User: A tryptophan near the N terminus stands out in this site on a NucA/NucB deoxyribonuclease domain-containing protein from Micrococcales. How does the starting 90-residue minibinder engage it?

Target: MAREWPSAGRDGGGYWCCRRSRSAAEDVPTVVFSRSRAPGIAKTFDTAVENGAPTRLNRVTGAARDANRRAALRGQSPAPAGQSLDEYPFACSVQGGCGSFVNPVPVGEQRYQGGVLSSFFQKSGIGPGDPFDVMFGP

Starting binder: ESDEEIIEDLEKGGRKVLREAKNGEVTLEDAQVFFIAERSQAEAAGPEAKKRRLKILRKIFDDFIAIIKKNKAPESDIEKLRKMMDKLMQ

The two are predicted to dock like this:
Amino acid sequence: MAREWPSAGRDGGGYWCCRRSRSAAEDVPTVVFSRSRAPGIAKTFDTAVENGAPTRLNRVTGAARDANRRAALRGQSPAPAGQSLDEYPFACSVQGGCGSFVNPVPVGEQRYQGGVLSSFFQKSGIGPGDPFDVMFGP
Amino acid sequence: ESDEEIIEDLEKGGRKVLREAKNGEVTLEDAQVFFIAERSQAEAAGPEAKKRRLKILRKIFDDFIAIIKKNKAPESDIEKLRKMMDKLMQ
């Protein structure tokens, strides 16, 4: 079923005035990961940020996310058994893809990360293009 | 990953992004990310495979533009995408 090109509906009057202005300029929802639960992913994040990676990201989905994942992992050694390649910025962000920091982490941490992101996007109403902040806490 | 697997992945991604365009599920930002990410992977291929991959990527792009024109994308968004693709193909 064909549908019209997603317009600047996020830029529409009331919606733009009240929400997008504040979200774009000052506060956006923050996804919080646990360092104790996901120390490997925390290391990837800390390394990336230490080298200038942003902590405010914009969500991407679908084929764009898939393409980002492939681009980030191109040329990387396969992860050892029981591990998966973690990347920051995430493939599900505009900022991801080629040049992301990549480290192997236990697969359980990757499942944790995926679940946290999925739940966060749903609960916070983060759609394609929307900004969000990333934080690691205890 | 072999050159043929790289081509197959691009073709699969292309079919998906075109389907998303038909369904109104792709934003300008998603489109830009897709084409940039797929272009960047062409650098990993040998010269002949790179040439073939860029040709396929351009076809996907042309089909994408046709779809979003039919779906009434603003000319400003189309122009941004065309400028992006011109730069990627240099």

Expert: All structures and binding outcomes here are predicted, and none is measured. That tryptophan, target W5, lies among binder L28, F64, I68, A73, P74 and D77. The binder's first two helices also cover a target helix, where A63, A64 and A67 form a nonpolar patch and R70 and R74 offer positive charge. From here on, residues belong to the binder unless marked as the target's.

User: What do G13M, E29Y and S40A do?

Expert: They bring a large predicted loss, so the start remains the running best. In helix 1, M13 reaches target R70, which glycine only grazes. In helix 2, Y29 settles against target G129, while A40 gives up serine's contact with target C98. These modest changes do not explain so large a drop.

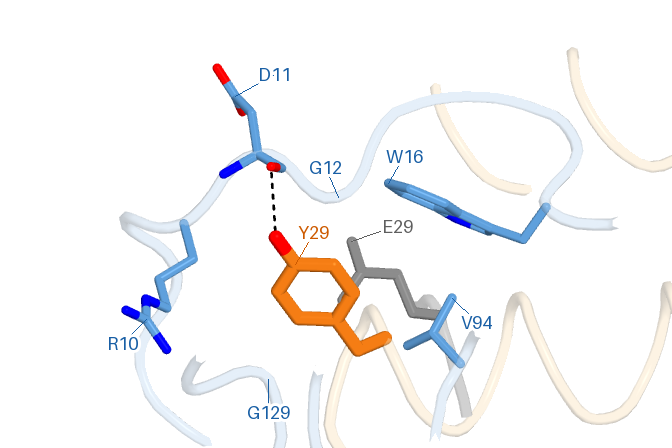
E29Y is shown near target W16, V94 and G129, with the old side chain gray, the new one orange and target residues blue. Here and below, any dashes link polar atoms that lie close in one sampled model; only those that persist from model to model count as bonds in the text.

User: What about E1D, E20G, E29R and V33L?

Expert: This variant ranks far lower and cannot be placed reliably. Originally, E1 pairs with target R74, E20 hydrogen-bonds to the backbone of target A63, and V33 fits among target V60, A64 and V94. Glycine removes the acid at 20 and leucine may crowd valine's niche, but neither effect is isolated.

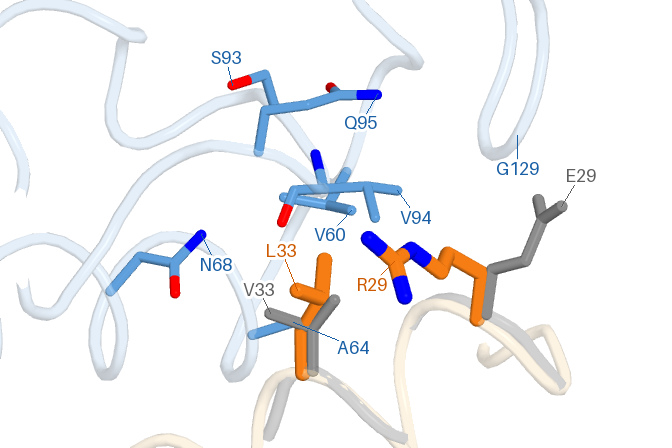
V33L and E29R are overlaid on the earlier pose beside target V60, A64, V94 and G129.

User: And K16R, E29K and Q41H?

Expert: They are predicted to diminish binding sharply, and the new contacts are uncertain. In the running best, K16 forms a salt bridge with target D66, and Q41 hydrogen-bonds to target R74. Arginine keeps the charge but changes shape, while histidine may lack glutamine's reach.

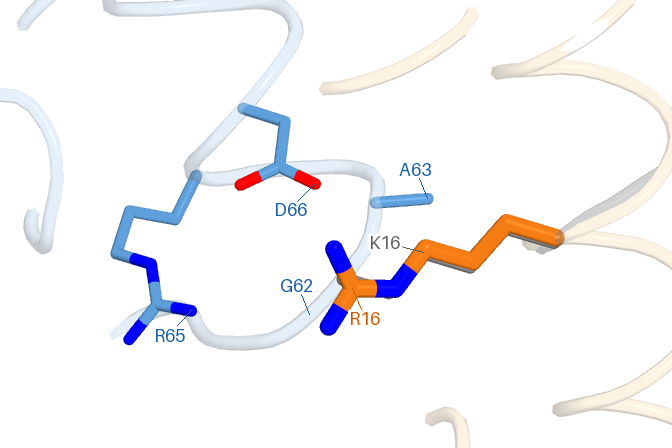
K16R is overlaid on the earlier pose near target R65 and D66.

User: How do E20R and E29K fare?

Expert: The variant is much less likely to bind, by the model, and has no dependable placement. E20 sits by target G62 and A63, at the start of a helix, where exposed backbone NH groups generally favor an acid. Arginine plausibly suits that spot poorly, though the charge reversal at 29 may also matter.

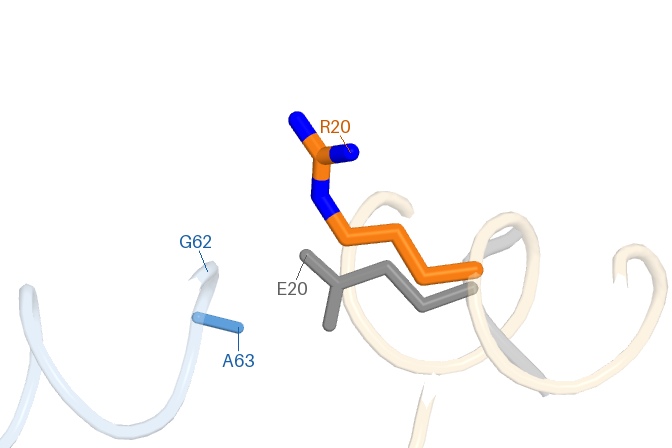
E20R is overlaid on the earlier pose beside target G62 and A63.

User: What happens with K22E, D30G and N71Q?

Expert: The set is predicted to be strongly deleterious. In the start, K22 makes a backbone hydrogen bond with target R3, D30 bonds to target T61, and N71 bonds to the backbone of target R3 and W5. The variant's geometry is too uncertain to show which change matters.

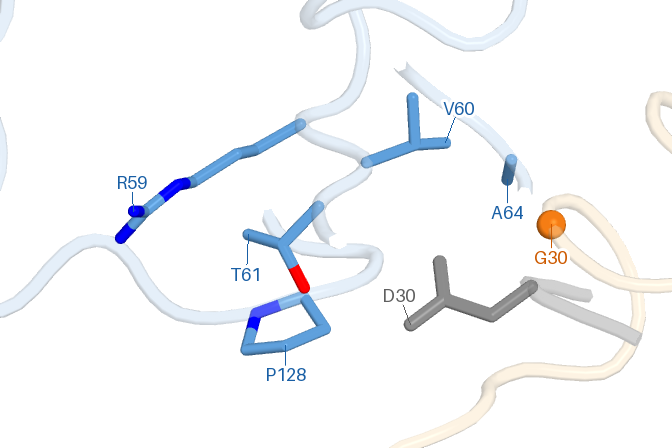
D30G is shown with target V60, T61 and A64.

User: What about K16I, A37Q, E38P and F64Y?

Expert: They rank far lower, with no trustworthy pose. The substitutions remove the charges that pair K16 with target D66 and E38 with target R70, enlarge A37 against target A67, and add a hydroxyl to F64 beside target W5. Proline may also distort helix 2.

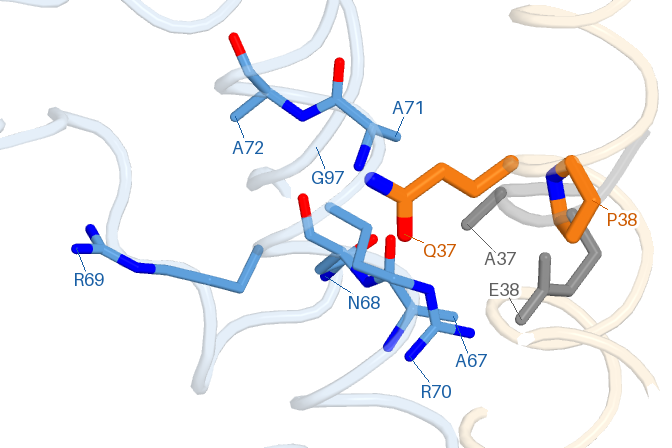
A37Q and E38P are overlaid on the earlier pose near target A67, R70 and A71.

User: And E1R, L28V, F34L and A73V?

Expert: The predicted loss is large, and the binder's position is unresolved. E1R puts a positive charge where an acid pairs with target R74. L28 and A73 normally flank target W5, and F34 covers target A63, A64 and A67. Repulsion and poorer nonpolar fit are both possible causes.

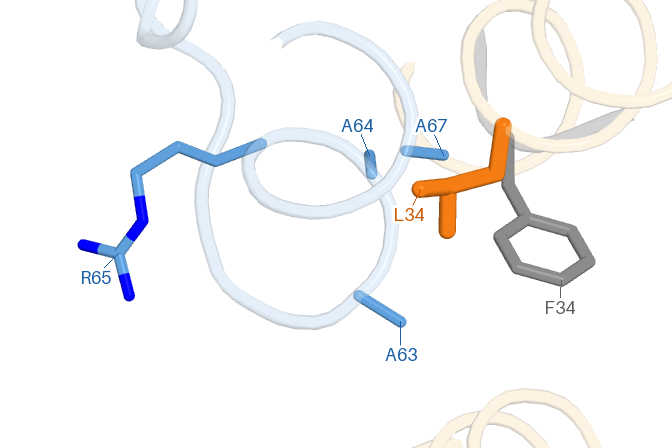
F34L is overlaid on the earlier pose against target A63, A64 and A67.

User: What do A37I and S40V do?

Expert: They are predicted to diminish binding greatly, leaving no reliable complex. A37 lies against target A67, and S40 against target C98. Beta-branched side chains may be too bulky for this close approach, and they are less favorable in helices than alanine.

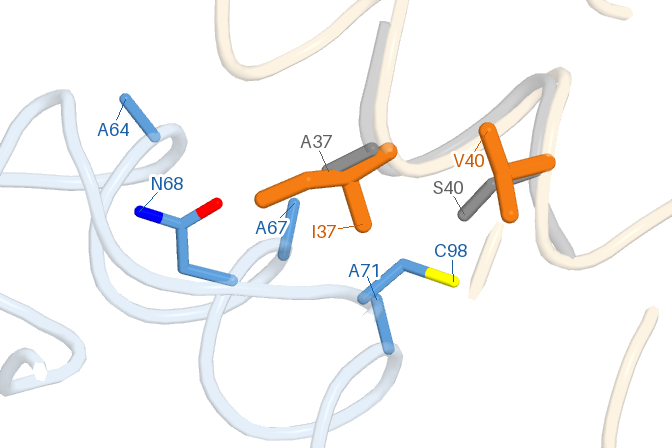
A37I and S40V are overlaid on the earlier pose near target A67, A71 and C98.

User: How about I36R and N71Q?

Expert: The pair is predicted to boost binding, and both enter the running best. I36, in helix 2, has no lasting contact, whereas R36 hydrogen-bonds to the backbone of target V94 and G96. Arginine's length and donor groups suit loop carbonyls. Q71, in helix 3, rests on target W5 without asparagine's hydrogen bonds, and Q41 loses its bond to target R74. R36 seems the likelier contributor, though no variant separates the two.

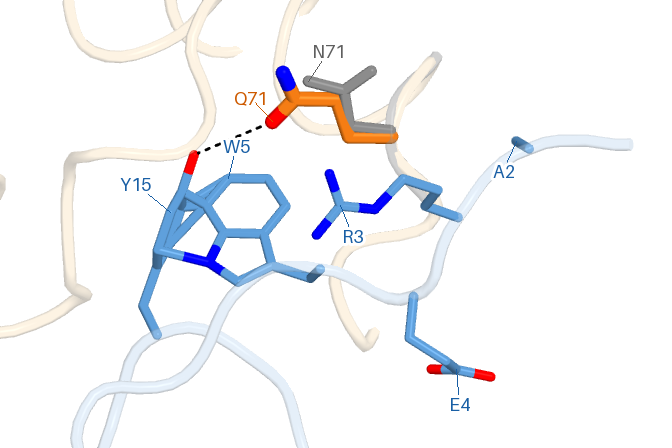
N71Q is shown beside target R3, E4 and W5.

User: What follows from E29I, Q32M and Q41E?

Expert: This is a predicted gain, and all three carry forward. Position 29 trades an acid against target V94 and G129 for a hydrophobic group against target W16 and V94. E41 keeps glutamine's packing on target R70 and A71, adding a hydrogen bond to the latter's backbone and a salt bridge with target R74. Both look like better chemical matches. Position 32 makes no consistent contact either way, and D30 slips off target V60 and A64.

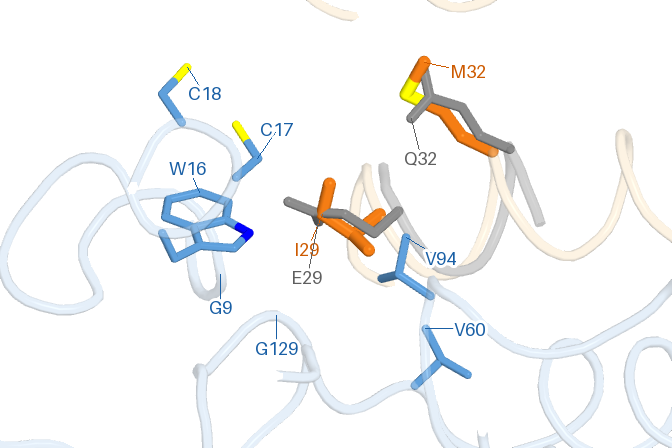
E29I and Q32M are shown with target W16, V94 and G129.

User: And E1D, D30W, V33S and E41D?

Expert: The variant ranks far below the running best. Both shortened acids still pair with target R74, and W30 lies on target V60, T61 and A64. However, S33 retains only target V94 from valine's niche, and the binder shifts, separating L28 from target W5 and I29 from target W16. The new contacts apparently fail to make up for that lost packing.

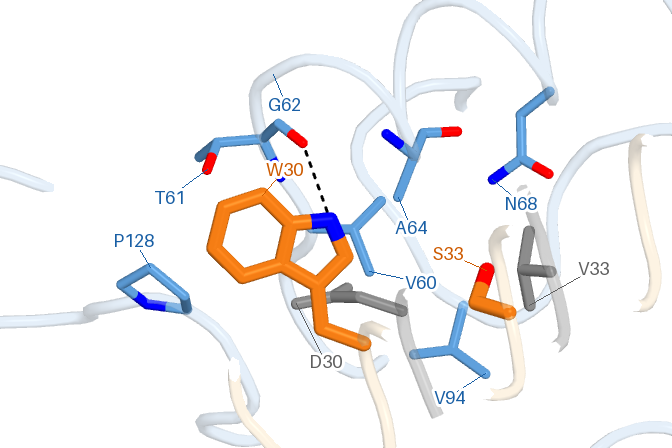
D30W and V33S are shown near target V60, T61, A64 and V94.

User: What about L28I, D30E and F34I?

Expert: Together they are predicted to be highly deleterious. I28 loses leucine's hold on target W5, and I34 reaches target A63 and A64 but no longer A67. E30 keeps the bonds to target T61 and adds packing, yet the binder moves and I29 leaves target W16. Side-chain shape seems to matter even when the chemistry is conserved.

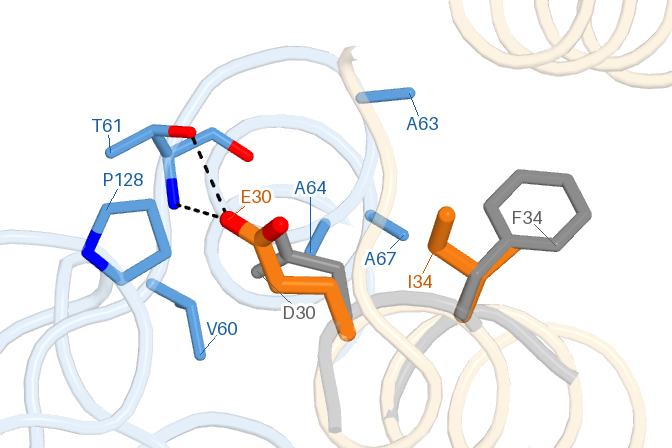
D30E and F34I are shown near target T61, A63, A64 and A67, with the old binder overlaid on the new pose.

User: How do D9Y, V17W, R36S and A37Y fare?

Expert: They make binding much less likely, by the model, and no clear pose emerges. Serine probably cannot span the distance R36 covers to target V94 and G96. Large rings also replace D9, V17 and A37, which touch target R70, A63 and A67 respectively, so crowding is plausible.

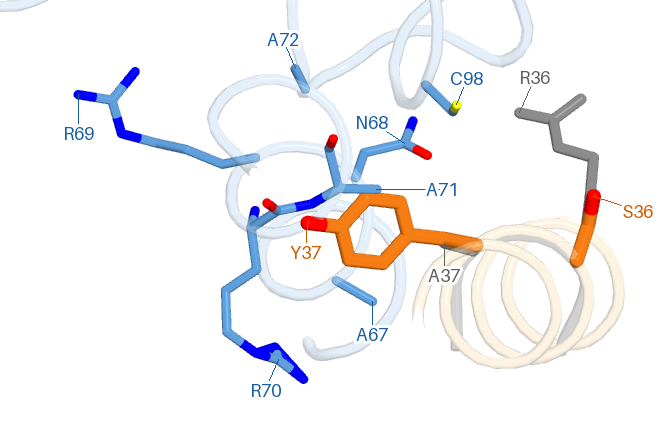
A37Y and R36S are overlaid on the earlier pose near target A67, A71 and C98.

User: And K16N, E20Q and V33Y?

Expert: These give a large predicted loss, with the new contacts undetermined. K16N removes the charge facing target D66, and E20Q neutralizes the acid at the start of the target helix. Tyrosine may also overfill the space among target V60, A64 and V94.

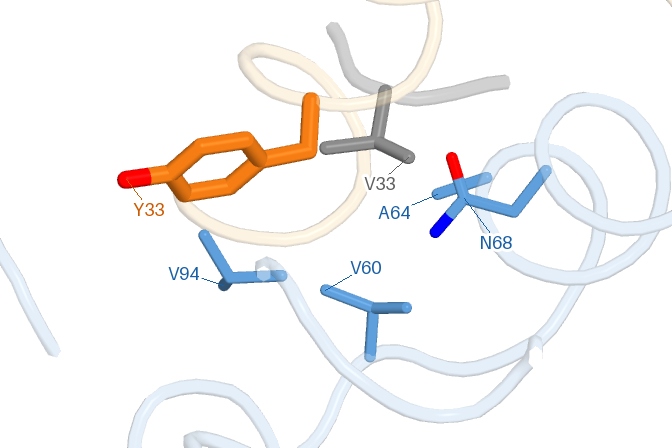
V33Y is shown among target V60, A64, N68 and V94.

User: What do V17F, D30G, R53Y and E79K do?

Expert: They are predicted to be beneficial, and this variant becomes the running best. F17 touches target A63, as valine does. G30 gives up the bonds to target T61 and only brushes target A64. Positions 53 and 79, in helices 3 and 4, have no stable target contact before or after. P74 regains target W5, while T27 leaves target P128 and F34 leaves target A67. The contacts do not clearly explain the gain, but D30's hydrogen bonds appear dispensable here.

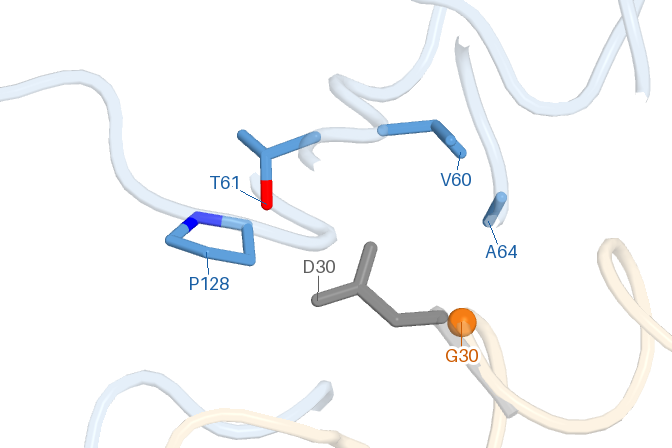
D30G is shown beside target V60, T61, A64 and P128.

User: What about Q71H, K72L and A73V?

Expert: They are predicted to be roughly neutral and are not kept. In the running best, Q71 lies along target R3, E4 and W5, with a backbone hydrogen bond to the tryptophan. H71 loses this, and L72 makes no lasting contact. V73 still touches target W5, but P74's packing and D77's hydrogen bond to it disappear. This edge seems tolerant, although the contacts do not show why.

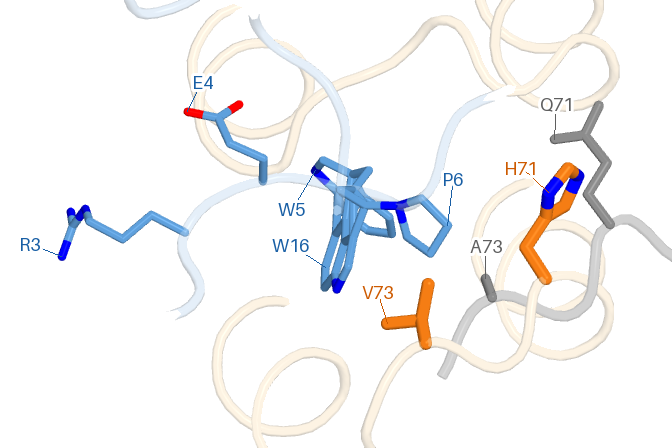
Q71H and A73V are shown near target R3, E4, W5 and P6.

User: Which design is best overall?

Expert: It is the one carrying V17F, E29I, D30G, Q32M, I36R, Q41E, R53Y, N71Q and E79K. It ranks far higher than the start, and its interface is predicted with confidence.

Final binder: ESDEEIIEDLEKGGRKFLREAKNGEVTLIGAMVFFRAERSEAEAAGPEAKKRYLKILRKIFDDFIAIIKKQKAPESDIKKLRKMMDKLMQ

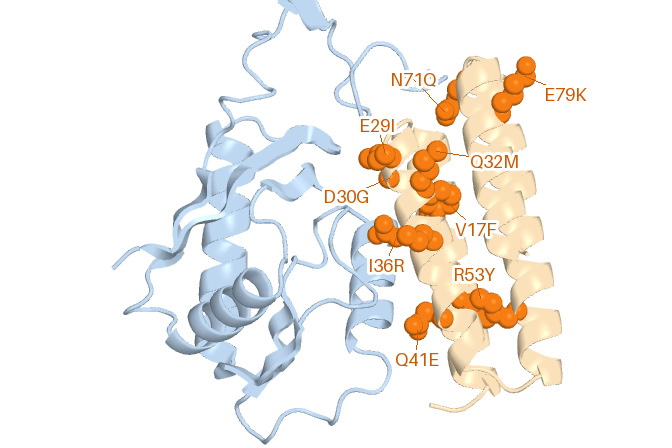
The final complex shows the target in pale blue and the binder in pale orange, with side chains that differ from the start as orange spheres.

User: What does this target want from a binder?

Expert: The predictions favor a largely nonpolar cradle for target W5, built from L28, F64, I68, A73 and P74, with Q71 and D77 at its rim. They favor hydrophobic I29 and V33 against target V94, F17 and F34 over target A63, and a small A37 against target A67.

Around that packing, they favor acids at 1, 38 and 41 facing target R70 and R74, K16 opposite target D66, E20 at the start of the target helix, and a long hydrogen-bond donor, R36, reaching the backbone of target V94 and G96.

Every variant combines substitutions, so these single-position preferences are inferences. With that limit, the predictions argue against bulk at 37, replacing V33 with larger or polar residues, reshaping L28 and F34, removing the acid at 20, positive charge at 29, and proline within helix 2.